# Designing an antibody against a Lactobacillus PqqD family protein

The target is a PqqD family protein from Lactobacillus. The site considered here is mostly loops, with a few strand residues and a short stretch of helix.

Target sequence: MNFNSKLIKNPMYKIRSFNDQKYLFSSTKAYKINQTAAFVWDELSKSPTYDKLYTALIEEYKNTDQKILRDDLEALINTYIKIGAVMALGD

The binder is an antibody Fv, starting from: VH: QVQLVQSGAEVKKPGASVKVSCKASGYTFTNYFMGWFRQAPGQGLEWIGDIDPEDGDTNYNEIFKGKATMTADTSTNTAYMELSSLRSEDTAVYYCSRRYYGPVFAYWGQGTLVTVSS VL: DIQMTQRPDSLSASVGDRVTMSCKSSQSLRVSGYNVNLLTWYQQKPGQPPKLLIYWASRRASGVPDRFSGSGSGTDFTFTISSLQPEDIATYYCQNTYTDIITFGQGTKVEIK

The two are predicted to dock like this:
Amino acid sequence: MNFNSKLIKNPMYKIRSFNDQKYLFSSTKAYKINQTAAFVWDELSKSPTYDKLYTALIEEYKNTDQKILRDDLEALINTYIKIGAVMALGD
Amino acid sequence: QVQLVQSGAEVKKPGASVKVSCKASGYTFTNYFMGWFRQAPGQGLEWIGDIDPEDGDTNYNEIFKGKATMTADTSTNTAYMELSSLRSEDTAVYYCSRRYYGPVFAYWGQGTLVTVSS
Amino acid sequence: DIQMTQRPDSLSASVGDRVTMSCKSSQSLRVSGYNVNLLTWYQQKPGQPPKLLIYWASRRASGVPDRFSGSGSGTDFTFTISSLQPEDIATYYCQNTYTDIITFGQGTKVEIK
Repeated sequence: MNFNSKLIKNPMYKIRSFNDQKYLFSSTKAYKINQTAAFVWDELSKSPTYDKLYTALIEEYKNTDQKILRDDLEALINTYIKIGAVMALGD
Repeated sequence: QVQLVQSGAEVKKPGASVKVSCKASGYTFTNYFMGWFRQAPGQGLEWIGDIDPEDGDTNYNEIFKGKATMTADTSTNTAYMELSSLRSEDTAVYYCSRRYYGPVFAYWGQGTLVTVSS
Repeated sequence: DIQMTQRPDSLSASVGDRVTMSCKSSQSLRVSGYNVNLLTWYQQKPGQPPKLLIYWASRRASGVPDRFSGSGSGTDFTFTISSLQPEDIATYYCQNTYTDIITFGQGTKVEIK
């Protein structure tokens, strides 16, 4: 992953809460997401680079092992890219 | 290098079904959605749907719901698209294409001609 | 669904001519806050599958010659071949890449006079 590329949200995806569960909605599907995924989605509103997003994540989850956070963030961003919810600008 | 190799041409009678295969190689099959498209003779491209090979989740164009069924077999890296209750207007070339993000389709199978005639 | 309308349906031009065609979407394809438009152009030669040429309205895919370019914003997009070559005989399609529901323009067929 290019750590200097800006990550932008697809505006057709939105978060909604239903029965205390958060979902990421596309025009055709709802994806169940956890608290960490929702936090990352909100931070993506700032169009951060990967490094800035990781910095925000470790500041939010100070009691979690940084390797775990890094692995989880990479997997999450790859999933968001796979489903078309996030795009990397700058190649 | 990414390759998508489709099954050969089919000739069918009205009312039959057909199952087109698309064998993927050169990449991790479960990392990308597979899209399916058709193109009737002399006509434009029409999206049928896509499938996530990782979990079998599908997204169909509304006009193909109940007509097309997409599946994926991760043991053989092969996606399938089945059309039921074939009619003459289903005569077309059918394509698979690996969905890239946003959703962009950079890699296409060679196409499979399905001819429906009495 | 986002409707995509291409003009003209067909055109005929000489080798070396500058060729342009348009694609109009029923909704804006611009990503708010960014200079990015989620529209894709494909080339399809007779008997072949489509080939990706342009993504994000203006970005050339790898290996695509410089004579192919795209421009536009919002709902109005243009595809240009700066100097038409014999091998550019094809139908050109625009595609909405803004939503999960995939829609194409009806195509513009390019022929050599």

Antibody residues are marked HC (heavy chain) or LC (light chain) and numbered sequentially along each chain. Unmarked residues belong to the target. Every structure and outcome here comes from prediction, and none has been measured. Each design is made from and compared with the parent, the best design so far.

## 1. What does LC Y98Q + LC D100L do?

The pair scores below the starting design and is dropped. In CDR-L3, an aromatic ring becomes an amide and an acid becomes hydrophobic. Neither antibody is placed reliably on the target, so contacts cannot explain the difference.

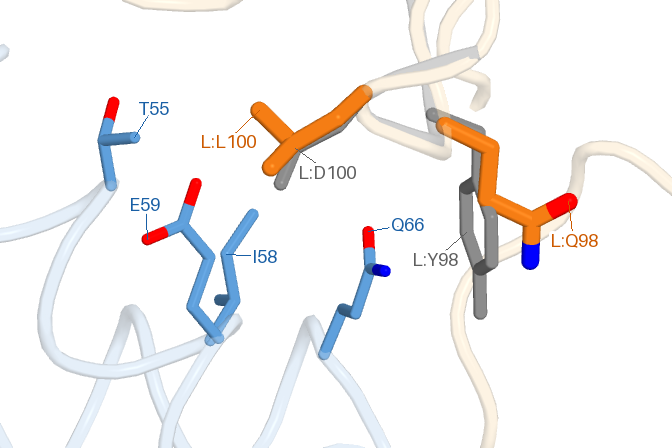
LC Y98Q + LC D100L, with the old binder laid onto the new pose, old side chains in gray, new ones in orange and target T55, I58, E59 and Q66 in blue. Only one of the repeated predictions is pictured each time, with dashes for its possible hydrogen bonds; the text follows the consensus of the predictions, so the two can differ.

## 2. How does LC Y98L fare?

This mutation is expected to help, and the design becomes the parent. The antibody now has a credible pose, in which LC L98 packs against P11 and M12 and its backbone hydrogen-bonds to N10. Leucine may fit this small nonpolar patch better than the bulkier tyrosine.

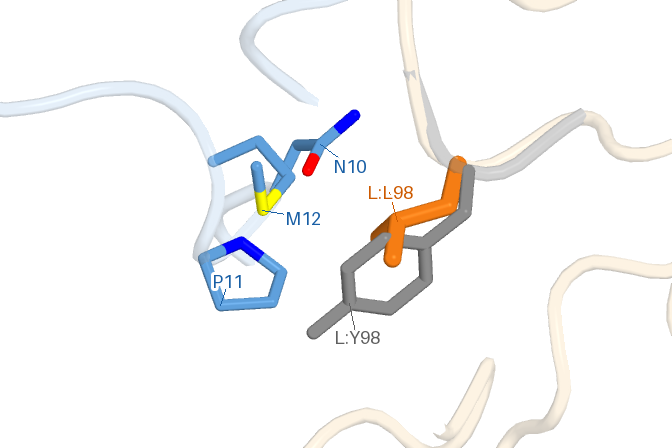
LC Y98L beside target N10, P11 and M12.

## 3. What follows from HC D52Q?

It scores far below the parent and is discarded. HC D52, in CDR-H2, forms a salt bridge with K82, whereas the glutamine variant has no dependable pose. Glutamine is longer and uncharged, so the result suggests that the aspartate helps anchor the antibody.

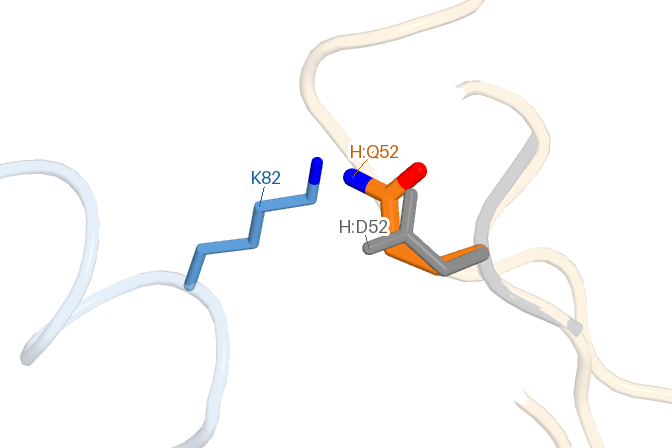
HC D52Q near target K82, with the variant laid onto the parent's pose.

## 4. What is the effect of LC D100S?

Serine here is expected to hurt, so the parent stays. LC D100 hydrogen-bonds to S26 and T28 and rests against T28. After the mutation, the antibody's placement is uncertain. A short hydroxyl side chain probably cannot hold this loop as a carboxylate does.

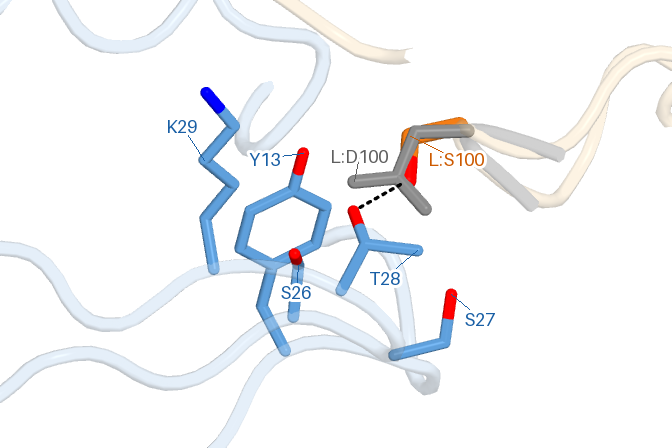
LC D100S with target Y13, S26, S27, T28 and K29.

## 5. How does LC Y34P compare?

The design scores below the parent and is set aside. In CDR-L1, LC Y34 lies against I8 and S47 and hydrogen-bonds to S47. Proline keeps only the I8 contact. Losing the polar group is a likely cost, and proline may also constrain the loop.

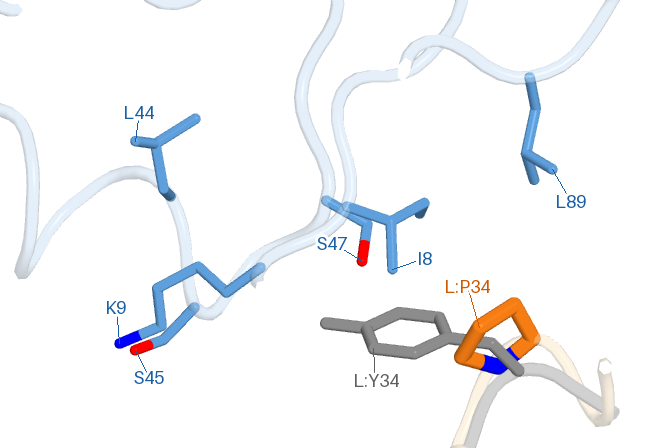
LC Y34P among target I8, K9, L44, S45, S47 and L89.

## 6. What comes of LC R59L?

It scores about level with the parent and is not kept. LC R59, in CDR-L2, only grazes L89 and G90, and leucine makes no lasting contact. This position seems too peripheral for its charge to matter much.

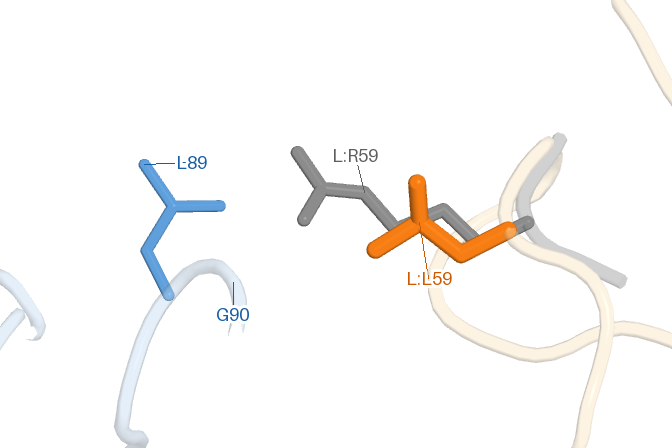
LC R59L near target L89 and G90.

## 7. What happens with HC P103L?

The mutation is expected to help and is carried forward. Proline at this CDR-H3 position has no consistent target contact, while leucine brushes Y13 and I83. Elsewhere, HC R99 gains a hydrogen bond to the K82 backbone, LC D100 gains one to the S27 backbone, and LC V31 meets M87. Since leucine's own contacts are light, the benefit may come from the wider interface settling.

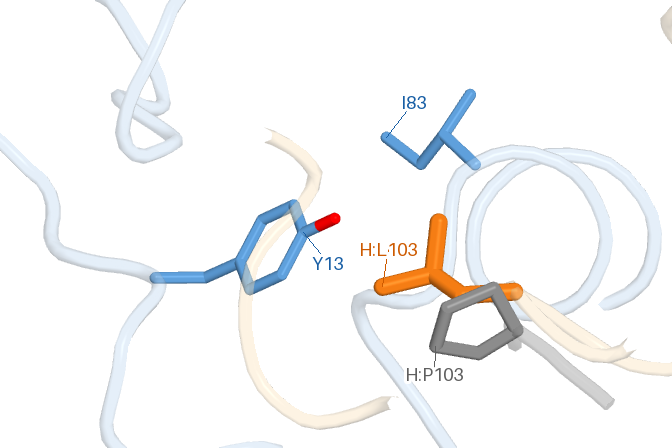
HC P103L beside target Y13 and I83.

## 8. Where does LC L98F + LC I101L land?

This design scores below the parent, and neither mutation is kept. LC F98 preserves leucine's contacts with N10, P11 and M12, but LC L101 reaches only T28, where isoleucine also meets S27. HC Y101 loses its hydrogen bond to the A88 backbone, although HC L103 gains contact with G84. The losses may explain the result, but neither mutation can be singled out.

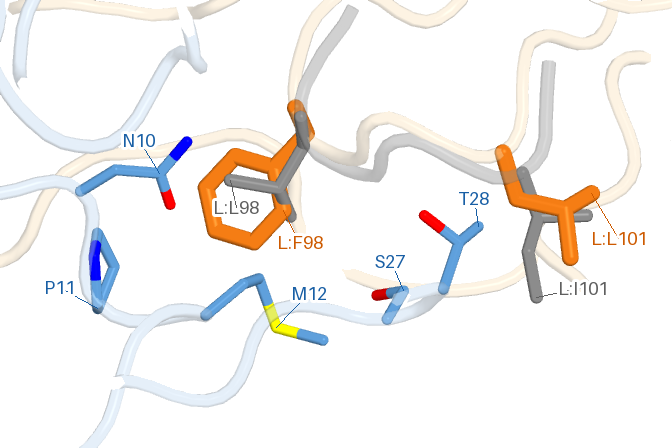
LC L98F + LC I101L with target N10, P11, M12, S27 and T28.

## 9. What about LC V31I + LC L38T?

Together they are expected to make little difference, and the parent stands. In CDR-L1, LC I31 covers P11 and M87 as valine does, while LC T38 only skims M87, against which leucine packs. HC D57 gains contact with K29, and HC Y101 loses contact with I81. These shifts may offset one another.

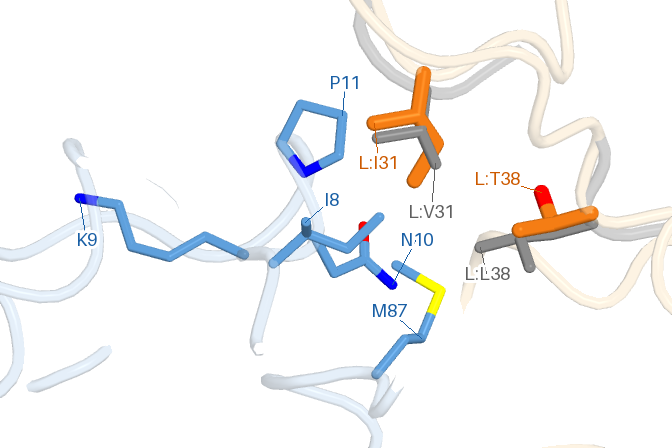
LC V31I + LC L38T with target I8, K9, N10, P11 and M87.

## 10. How does HC Y32L + HC Y101A turn out?

The pair is expected to hurt and is dropped. At HC position 32, in CDR-H1, either side chain makes only glancing contact with K82. HC Y101 packs against I81 and hydrogen-bonds to the A88 backbone, whereas alanine scarcely reaches I81. That loss is the more visible explanation, though neither mutation is tested alone.

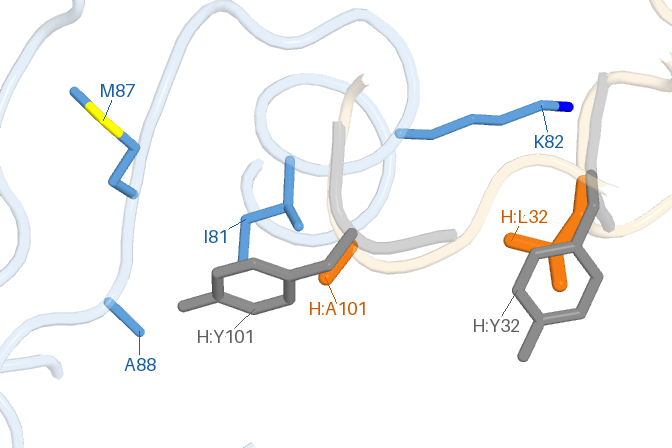
HC Y32L + HC Y101A with target I81, K82, M87 and A88.

## 11. What does HC Y100K + LC Y34E do?

The design scores above the parent and replaces it. Neither residue at HC position 100 holds a target contact. LC E34 retains tyrosine's packing with I8 and hydrogen bond to S47, gives up L89, and adds a salt bridge with K6.

Meanwhile, HC Y101 loses its I81 and A88 contacts, and LC V31 loses M87, so these appear dispensable here. The new charge pair is a plausible source of the gain, but an indirect effect of HC K100 cannot be excluded.

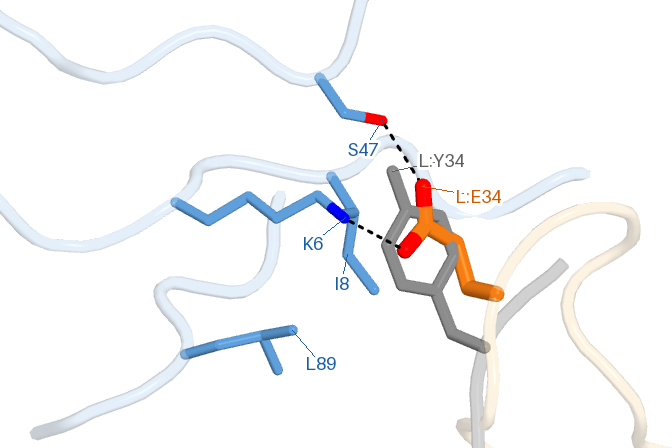
LC Y34E with target K6, I8, S47 and L89.

## 12. How does HC N59T + HC V104T fare?

This pair is expected to help, and both mutations pass into the parent. In CDR-H2, HC N59 packs against T28 and hydrogen-bonds to it. Threonine keeps the packing but bonds to K29 instead, engaging two neighboring loop residues. HC position 104 has no stable target contact before or after. The shifted bond may matter, though the credit cannot be divided.

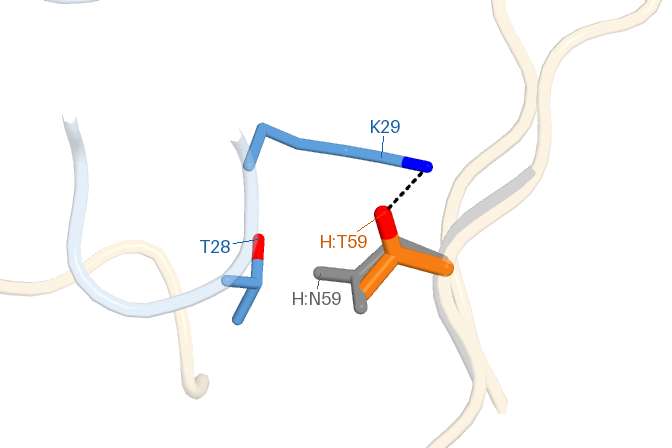
HC N59T beside target T28 and K29.

## 13. What results from HC F33H + HC L103A?

The design scores far below the parent and is discarded. HC F33, in CDR-H1, packs against K82 and I83, but histidine keeps only K82. Alanine loses the light contacts of HC L103 with N10, Y13, I83 and G84. The HC T59 bond to K29 also disappears, as do the contacts of LC D100 and LC I101 with S27. Removing nonpolar cover around I83 may unsettle the whole interface.

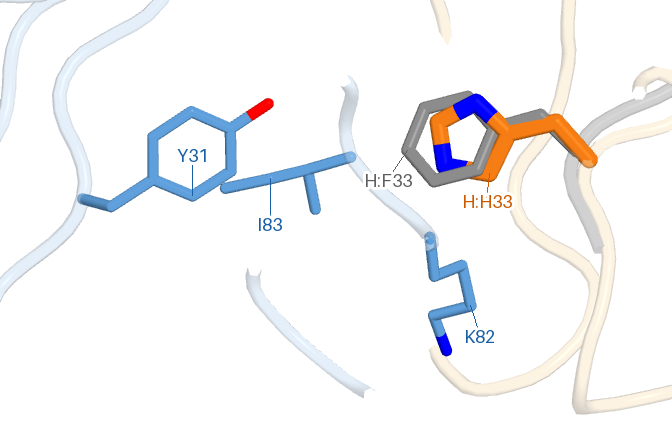
HC F33H with target Y31, K82 and I83.

## 14. What is the effect of LC L98N?

Asparagine is expected to hurt, so leucine stays. The backbone hydrogen bond to N10 and the M12 contact survive, but packing with P11 is lost. New contacts of HC L103 with G84 and LC L38 with N10 evidently do not compensate. The two side chains are similar in size, which suggests that leucine's nonpolar character matters.

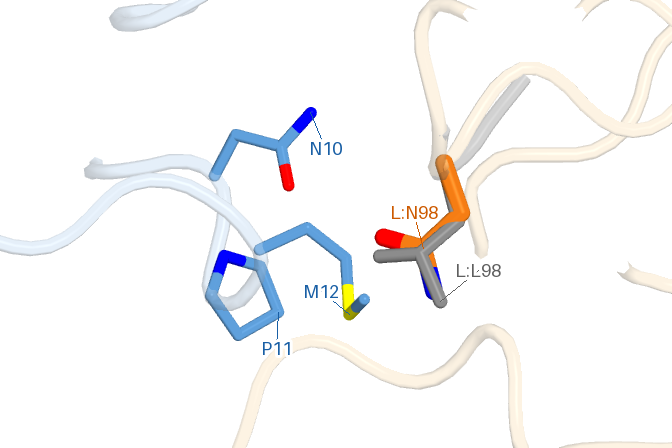
LC L98N beside target N10, P11 and M12.

## 15. How does HC R99I + LC L98I compare?

It scores far below the parent and is not kept. HC R99, in CDR-H3, lightly touches K82 and I83, and its replacement brushes only K82. LC I98 retains leucine's contacts with N10, P11 and M12, and HC L103 gains G84. The contacts do not explain so large a drop. Lost charge or the effect of beta-branching on loop shape could contribute.

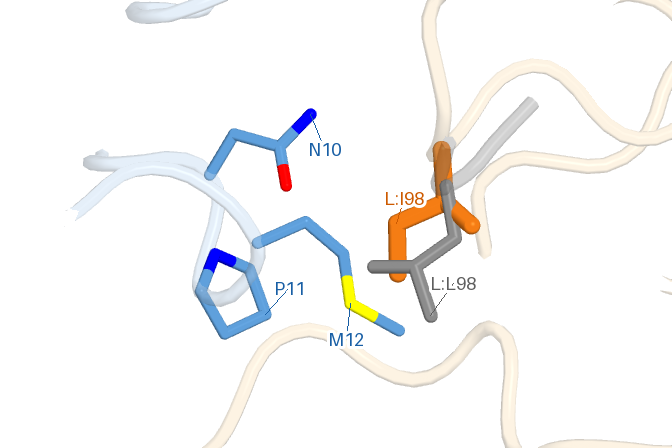
LC L98I beside target N10, P11 and M12.

## 16. What happens with HC D52A?

The mutation is expected to hurt, and the parent is retained. Alanine gives up the K82 salt bridge with no steady contact in its place, and HC T59 loses its hydrogen bond to K29. Since both a smaller and a larger neutral residue do worse than aspartate, its negative charge probably matters.

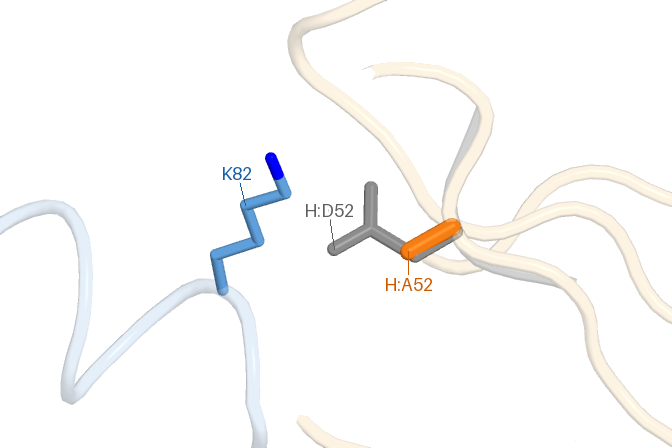
HC D52A near target K82.

## Which design comes out on top?

Design 12 is the best overall, scoring far above the start with a confidently predicted interface. It carries HC N59T + HC Y100K + HC P103L + HC V104T + LC Y34E + LC Y98L.

Final sequence: VH: QVQLVQSGAEVKKPGASVKVSCKASGYTFTNYFMGWFRQAPGQGLEWIGDIDPEDGDTTYNEIFKGKATMTADTSTNTAYMELSSLRSEDTAVYYCSRRKYGLTFAYWGQGTLVTVSS VL: DIQMTQRPDSLSASVGDRVTMSCKSSQSLRVSGENVNLLTWYQQKPGQPPKLLIYWASRRASGVPDRFSGSGSGTDFTFTISSLQPEDIATYYCQNTLTDIITFGQGTKVEIK

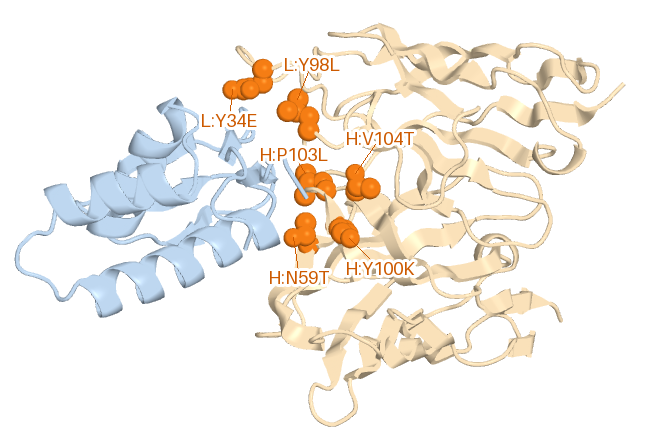
The whole final complex, with the target in pale blue, the binder in pale orange and side chains that differ from the start as orange spheres.

## What does this target want from a binder?

The predictions favor acidic side chains facing the target's lysines. In the final model, HC D52 and HC E54 pair with K82, HC D57 with K29, and LC E34 with K6, with the most direct evidence for HC D52. The loop from S26 to K29 suits hydrogen-bonding partners, namely LC D100 and HC T59, with LC I101 packed alongside.

They also favor nonpolar cover for the hydrophobic patches: LC L98 on P11 and M12, and HC F33 on I83 and neighboring K82, with HC L103 nearby. LC V36, LC L38 and LC W56 together cover I8 and the stretch from M87 to L89.

The predictions argue against removing the acids at HC D52 or LC D100, putting asparagine or tyrosine at LC position 98, or placing proline at LC position 34 or HC position 103. Replacing HC F33, HC R99, HC Y101 or LC I101 also calls for caution, though that evidence comes only from paired mutations.